Reshaping a two-helix minibinder for a bacterial PIN domain protein

The starting design is a 70-residue minibinder that lays two helices against a bacterial PIN domain-containing protein. Every structure and every change in binding described here is predicted, not measured.

Target: MKKLEIYLDTSVIGGLFDDEFKEQSIRLVEGIKGGKINGVVSEITIGELENAPDFVKLEFETYGKKLKVVQVTLEIKELAENYIKEKIITEKFFGDALHIACATVYQVDLLVSWNFKHIVNFNKISRFNAVNLKNGYKSLQIFSPMEVLFDEE

Starting binder: NRELELALARYRQAVADFNRLAAEFDRRRAAGDLSGAEIRRYKERVDEMTEEIVRTEEEYERELELALAQ

Predicted complex (target, then binder):
């Protein structure tokens, strides 16, 4: 069976500590720890975690070794800038654009996030993918943790 | 509210049409069976469908605002 390769943004990591998001965030992390899914994060995620509370960083140590950490290349930055140029999200949220561009360029199976405002946003997903397609990338599947199916692997 | 329901349906249809185009484009590009002219035409269709998504989204938002004001 093929394991899903899932890019997680920082909101999933923080979601372990939010009562609303905790159950499904734990489910993903347990799937990563148990080898049922392949978790991917980027240098953006690592940088964002440096400013997180110590308890978030300590919990991340329990599963972080099982994650693939990808680099933010010039290609990724240029794609993220195109999302800004197309006014899909503003420059203030460039970090969110970088998460989407990372997942796109590295061709993960899914980007998974709790960021409903800028990432898991019905109004924006098609626009991100219009940019992806026009620039020669495969369209990206974007879900919340609630929508991820992997238990049967 | 009938007007709101119709606006939502049109918006959802515009998104569904785009997703179908995206899947078709992904599949054909992966198979290597597109000419340069065909790629340009797909990109034009992406632009056209994105404009339609924006237009129907704006109409849906306008109808939603009207419905909530009642």
């Amino acid at each position: 069976m093929k394991k899903l390769e899932i890019y997680l943004d920082t909101s999933v990591i923080g979601g372990l500590f939010d009562d609303e998001f905790k159950e499904q965030s734990i489910r993903l992390v347990e799937g990563i720890k148990g080898g049922k899914i392949n978790g991917v994060v980027s240098e953006i995620t690592i940088g964002e975690l440096e400013n997180a509370p110590d308890f978030v960083k300590l919990e991340f140590e329990t599963y972080g070794k099982k994650l693939k950490v990808v680099q933010v290349t010039l290609e990724i930055k240029e794609l993220a800038e195109n999302y800004i140029k197309e006014k899909i999200i503003t420059e203030k949220f460039f970090g969110d654009a970088l998460h989407i561009a990372c997942a796109t360029v590295y061709q993960v199976d899914l980007l998974v996030s709790w960021n409903f405002k800028h990432i898991v946003n019905f109004n924006k997903i098609s626009r991100f993918n219009a940019v992806n397609l026009k620039n020669g990338y495969k369209s990206l599947q974007i879900f919340s943790p609630m929508e991820v199916l992997f238990d049967e692997e | 509210n009938r007007e709101l329901e119709l606006a939502l349906a049109r918006y959802r249809q515009a998104v569904a049409d785009f997703n179908r185009l995206a899947a078709e484009f992904d599949r054909r590009r992966a198979a290597g069976d597109l000419s340069g002219a065909e790629i340009r035409r797909y990109k034009e269709r992406v632009d056209e469908m994105t404009e339609e998504i924006v237009r129907t989204e704006e109409e849906y938002e306008r109808e939603l605002e009207l419905a909530l004001a009642q």

The binder's first helix follows the target helix running from F122 to K134 and reaches the loop beyond it, using Y11, V15, F18, F25, D26 and R29. Its second helix adds K43, V46 and D47 around target K134, and E57 at target N123. Each new design mutates the best one so far, the incumbent. All mutations are in the binder.

1. Does F25L+R29Q+D47S+E61Y improve predicted binding over the incumbent? No, it declines sharply, and the model cannot place the binder with confidence. In the incumbent, F25 rests on target L133, R29 hydrogen-bonds to the backbone of target L133 and G136, D47 forms a salt bridge with target K134, and E61 grazes target N123. With so much changed at once, no single mutation can be blamed.

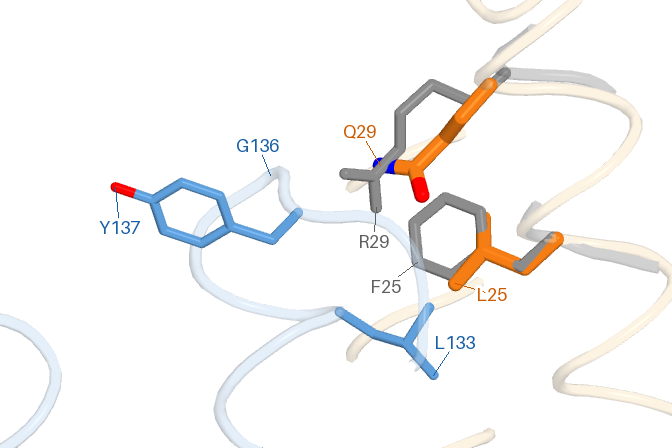
R29Q and F25L laid onto the earlier pose near target L133, G136 and Y137, with old side chains gray, new ones orange and target residues blue. Only one of the repeated predictions is pictured each time, with dashes for its possible hydrogen bonds; the text counts only contacts that most of the models share.

2. Does F18H+A22I+R29S+K43Y gain or lose affinity? It is predicted to lose a great deal, with no reliable docking. F18 lies across target S126, N129 and A130, K43 bonds to the backbone of target K134, and A22 just reaches target L133. Histidine is more polar than phenylalanine, and serine lacks the reach of R29, so several anchors may fail together.

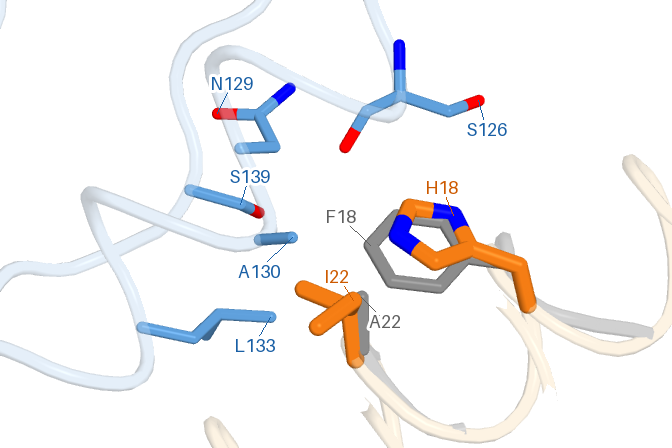
F18H and A22I overlaid on the earlier pose, with target S126, N129, A130, L133 and S139.

3. Would D26E+E57K hold the target more firmly? No, far less firmly in the model, which leaves the placement uncertain. D26 hydrogen-bonds to both the backbone and side chain of target S139, a geometry that a longer acid may miss. E57 bonds to target N123, and lysine there would bring positive charge near target K124 and R127. Either could be responsible.

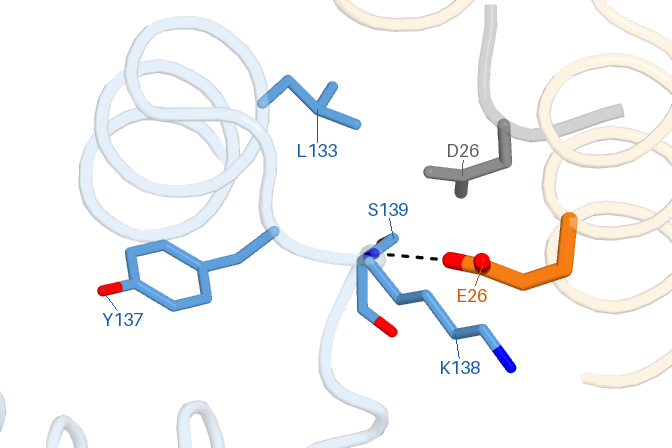
D26E near target L133, Y137, K138 and S139.

4. Would the binder do better or worse after Y11F+A22E+D26E+R29H? Much worse, the prediction says, with no dependable binding mode. Y11 touches target F122 and hydrogen-bonds to target N123, and phenylalanine lacks its hydroxyl. A22E puts a charge beside the greasy target L133, while D26 and R29, which grip the target loop, both change.

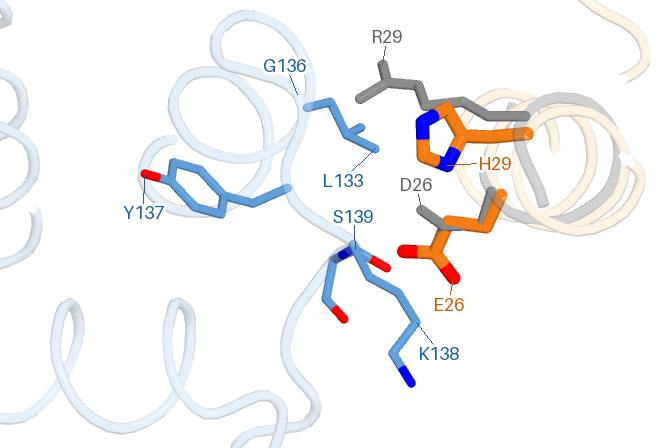
D26E and R29H overlaid on the earlier pose, with target L133 and G136 through S139.

5. Is F18Y predicted to strengthen or weaken binding? To weaken it greatly, and the complex is no longer well defined. One added hydroxyl is the whole difference. The ring probably fits so closely against target S126, N129 and A130 that a polar tip finds either no room or no partner.

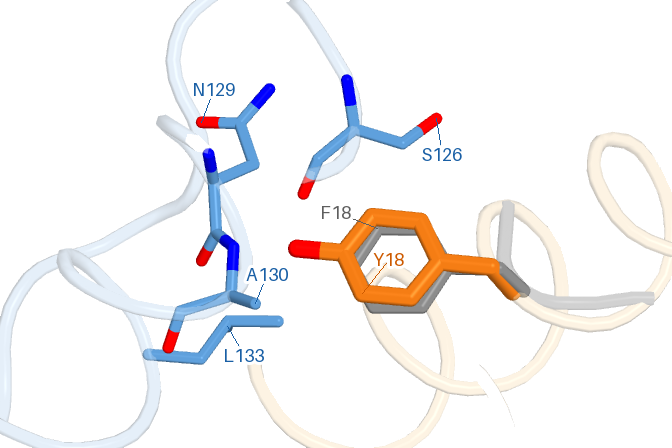
F18Y overlaid on the earlier pose, with target S126, N129, A130 and L133.

6. Does R12K+T50L improve on the incumbent? Yes, predicted binding improves. On the second helix, T50 only skims target R127 and A130, whereas L50 nestles against both and against target S126. K12 brushes target F122, where R12 has no lasting contact, and D47 stops packing against target K134. The leucine's added nonpolar surface is the likelier cause, though the pair is not separated. This becomes the incumbent.

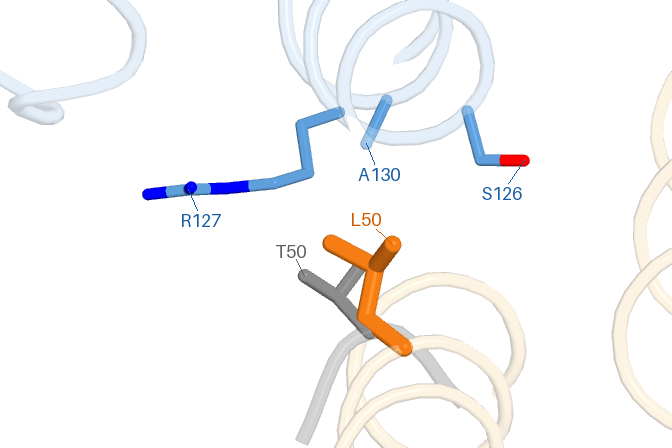
T50L beside target S126, R127 and A130.

7. Does R29K gain or lose affinity? It loses heavily in the prediction. Arginine bonds to the backbone of target L133 and G136 and leans on G136, while lysine bonds only to the backbone of target Y137. The charge is unchanged, which suggests that this loop prefers arginine's broad, flat head with its multiple hydrogen-bond donors.

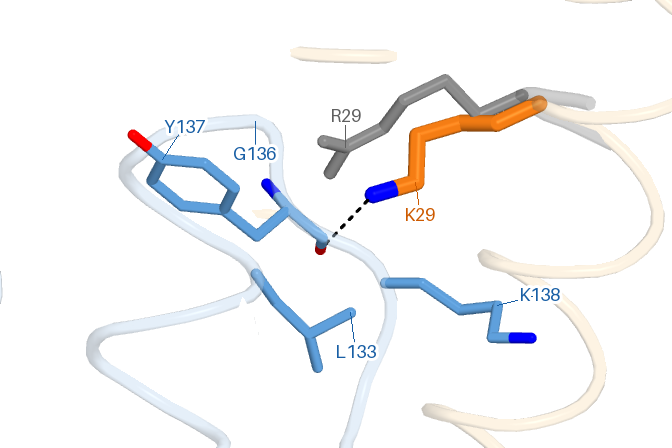
R29K near target L133, G136, Y137 and K138.

8. Does R29L+I53S leave the target more firmly bound? No, the computed hold is far weaker, and no trustworthy arrangement emerges. A leucine side chain cannot make R29's hydrogen bonds to the target loop. Serine also shrinks I53, on the second helix, which lightly touches target S126.

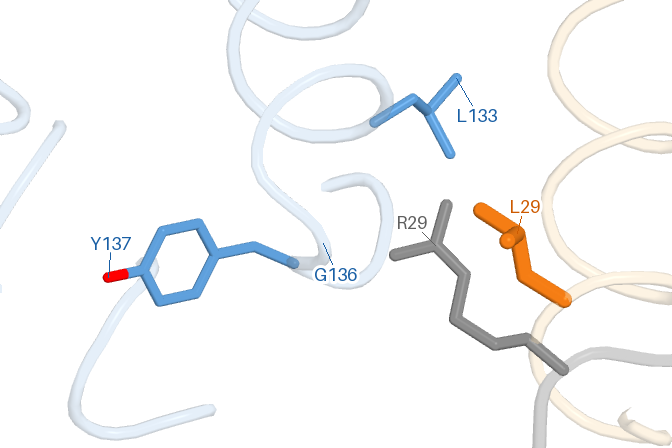
R29L near target L133, G136 and Y137.

9. Is binding better or worse after Y11R+F25M+R29K+D47N? It is modelled as far worse, with the binder's position in doubt. The rings resting on target F122 and L133 are gone, as is the charge that pairs with target K134. R29K is costly even alone, so this says little about the other mutations.

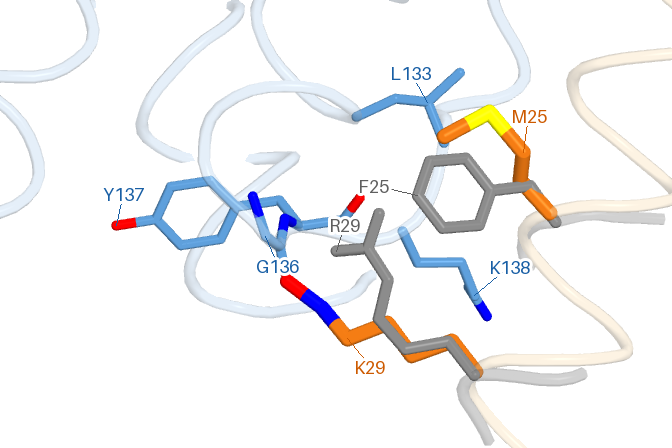
R29K and F25M near target L133, G136, Y137 and K138.

10. Does F18K strengthen or weaken binding? It is predicted to weaken it severely, leaving no convincing fit. A flexible, charged chain replaces the flat ring over target S126, N129 and A130. As with tyrosine, a polar group seems unwelcome on this covered stretch of helix.

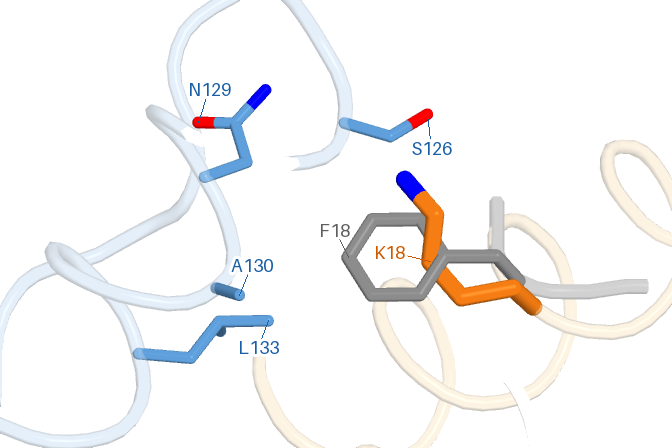
F18K overlaid on the earlier pose, with target S126, N129, A130 and L133.

11. Does V15M+F18S improve binding? No, predicted binding falls steeply, and the docking is unreliable. Methionine lengthens the side chain facing target F122, while serine leaves most of the F18 ring's space empty. The earlier results at position 18 make serine the stronger suspect.

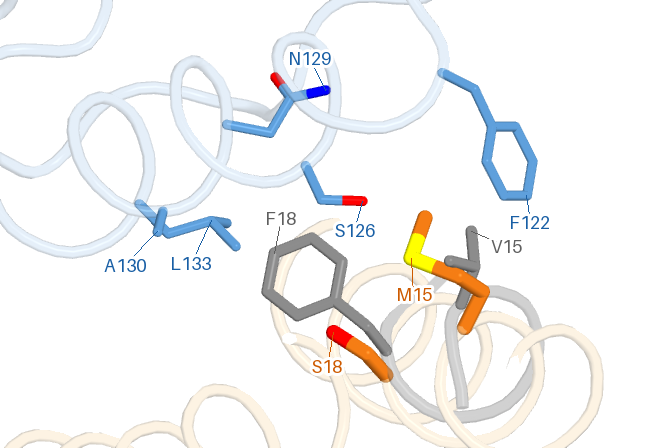
F18S and V15M overlaid on the earlier pose, with target F122, S126, N129, A130 and L133.

12. Does K12E+F18Y gain or lose affinity? A large loss is expected, again without a clear placement. K12 makes only glancing contact with target F122. The tyrosine over target S126, N129 and A130 probably accounts for the result, as it does when tried alone on the starting design.

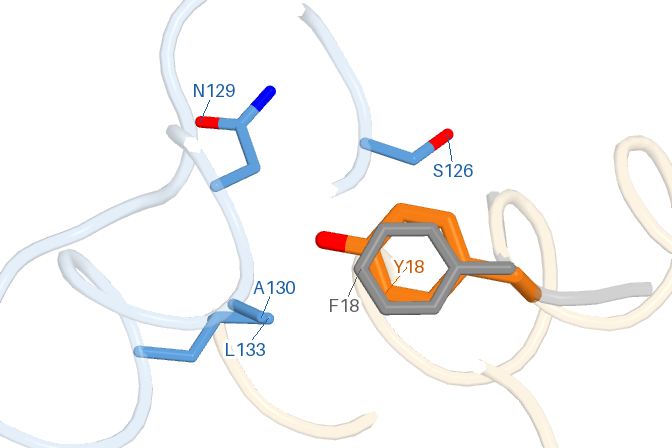
F18Y overlaid on the earlier pose beside target S126, N129, A130 and L133.

13. Would V15F grip the target more firmly? No, less firmly, as modelled. Phenylalanine meets target F122 just as valine does, but other packing disappears: Y11 against target F122, V46 against target K134 and E57 against target N123. The bulky ring may prop the binder away from the surface.

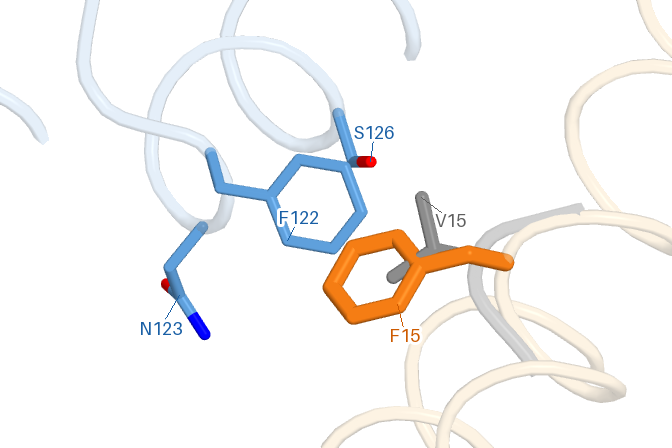
V15F beside target F122, N123 and S126.

14. Would K12E+A22V+R29F+E57A bind better or worse? Far worse by prediction, and the model settles on no credible complex. Neither F29 nor A57 has a side chain that can hydrogen-bond, so the links to the target loop and to target N123 cannot be kept. K12 and A22 have only marginal contacts to lose, with target F122 and with target L133 and S139 respectively.

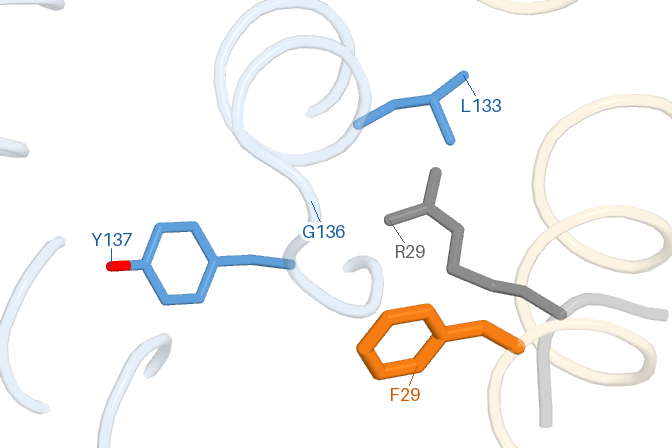
R29F near target L133, G136 and Y137.

15. Is V15P predicted to strengthen or weaken binding? To strengthen it. Proline keeps valine's contact with target F122, and its neighbors gain: Y11 packs against target N123, F18 reaches target L133, and N19 hydrogen-bonds to target S126. In exchange, R29 gives up its bond to target L133 and its packing on G136, and E57 its packing on N123. Proline usually disrupts helices, but here a small bend may seat the first helix better. V15P joins the incumbent.

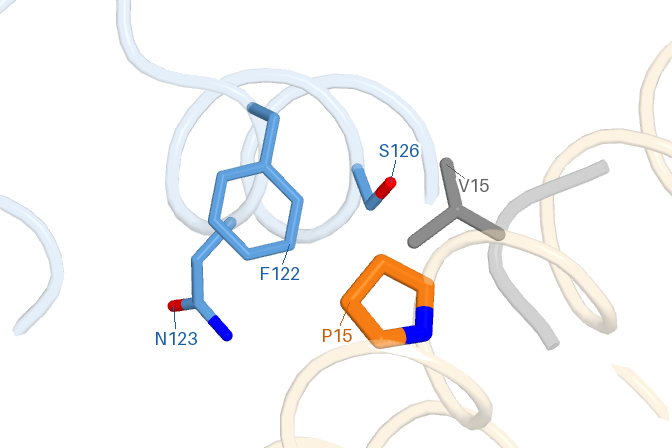
V15P beside target F122, N123 and S126.

16. Does L6I+D47S+I53M+V54G improve binding? Yes, the model shows an improvement. I53 rests on target R127, whereas the longer M53 covers S126 too and makes a backbone hydrogen bond to target N123. P15 also reaches target N123, and E57 gains a salt bridge to target K124. S47 still touches target K134 but cannot form a salt bridge. Position 54 skims target R127 before and after, and position 6 stays off the interface. Credit cannot be divided, and the whole set carries forward.

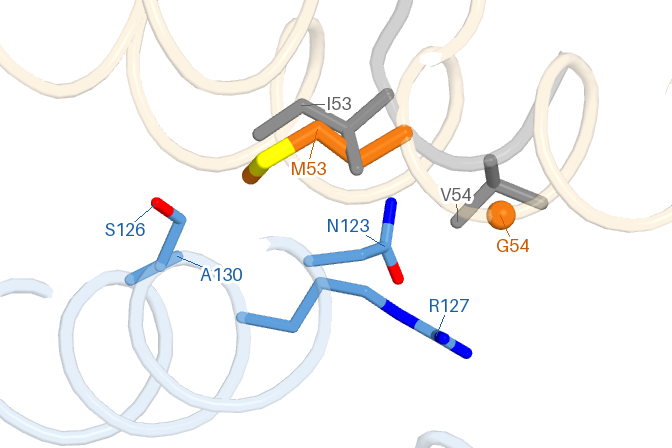
I53M and V54G near target N123, S126, R127 and A130.

17. Does Y11D+V46I gain or lose affinity? Neither, as predicted binding is about level. D11 trades tyrosine's packing on target N123 for a hydrogen bond to it. I46 covers target A130, L133 and K134 just as valine does, while F18 slips off L133. The trades appear to balance, and the incumbent stays.

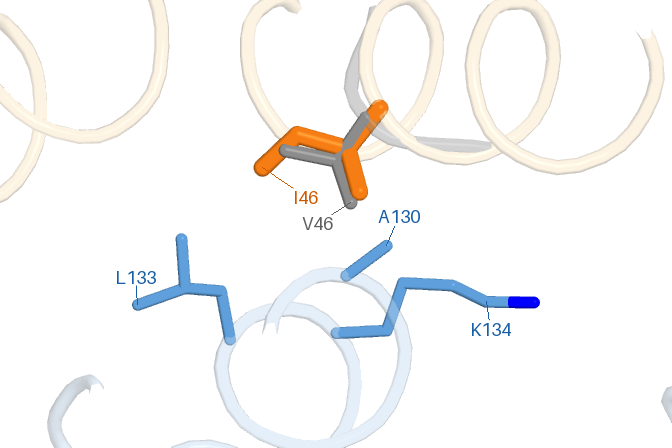
V46I beside target A130, L133 and K134.

18. Does P15V+E57D hold the target more firmly? No, the predicted hold is looser. Proline sits against target F122 and N123, but the restored valine merely grazes target S126. The shorter D57 keeps the salt bridge to target R127 and loses the one to K124. K43's packing on target K134 and M53's bond to target N123 also go. Y11 newly bonds to the backbone of target N123 and L50 reaches target V131, apparently not enough to compensate.

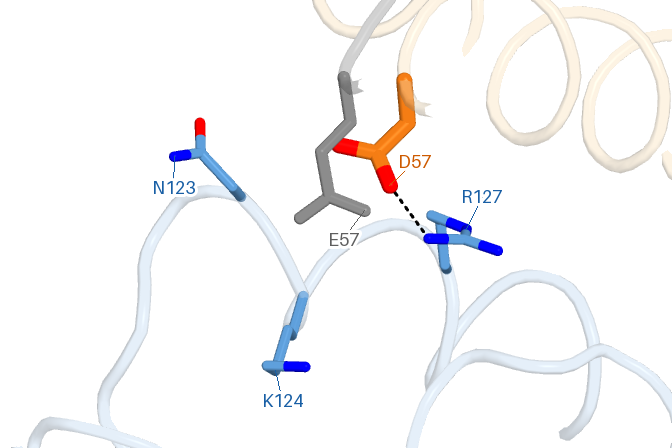
E57D near target N123, K124 and R127.

The best overall is design 16, predicted to bind far better than the start, with a confidently modelled interface. It carries L6I+R12K+V15P+D47S+T50L+I53M+V54G.

Final binder: NRELEIALARYKQAPADFNRLAAEFDRRRAAGDLSGAEIRRYKERVSEMLEEMGRTEEEYERELELALAQ

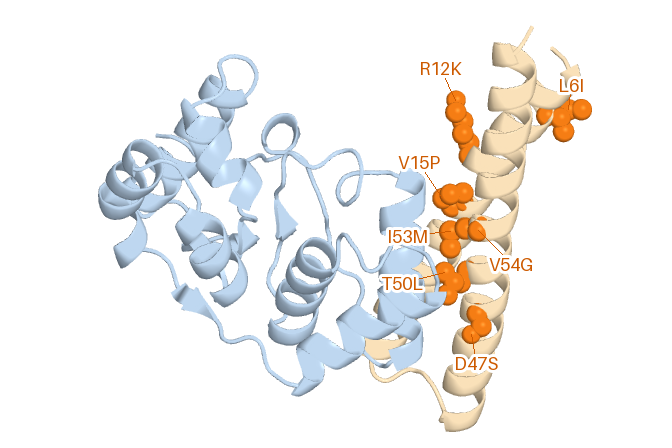
The final complex, with the target pale blue, the binder pale orange and side chains that differ from the start as orange spheres.

What does this target want? The predictions favor nonpolar cover along its helix: binder F18 over target S126, N129, A130 and L133, with F25 on L133 and V46 on A130, L133 and K134. At position 15, facing target F122, they prefer compact proline to valine and valine to phenylalanine. They also favor L50 and M53 around target R127, although each arrives with other mutations.

Around that core, the favored design uses polar side chains of the right reach: R29 to the backbone of target Y137, D26 to target S139, N19 to target S126, and E57 to target K124 and R127. D26 and E57 are never changed alone, so the case for them is softer. Positions 11 and 46 seem to allow some variation, and the salt bridge from position 47 appears dispensable. The changes the predictions most clearly warn against are a polar or charged residue at 18, a bulky ring at 15 and replacing the arginine at 29, even with lysine.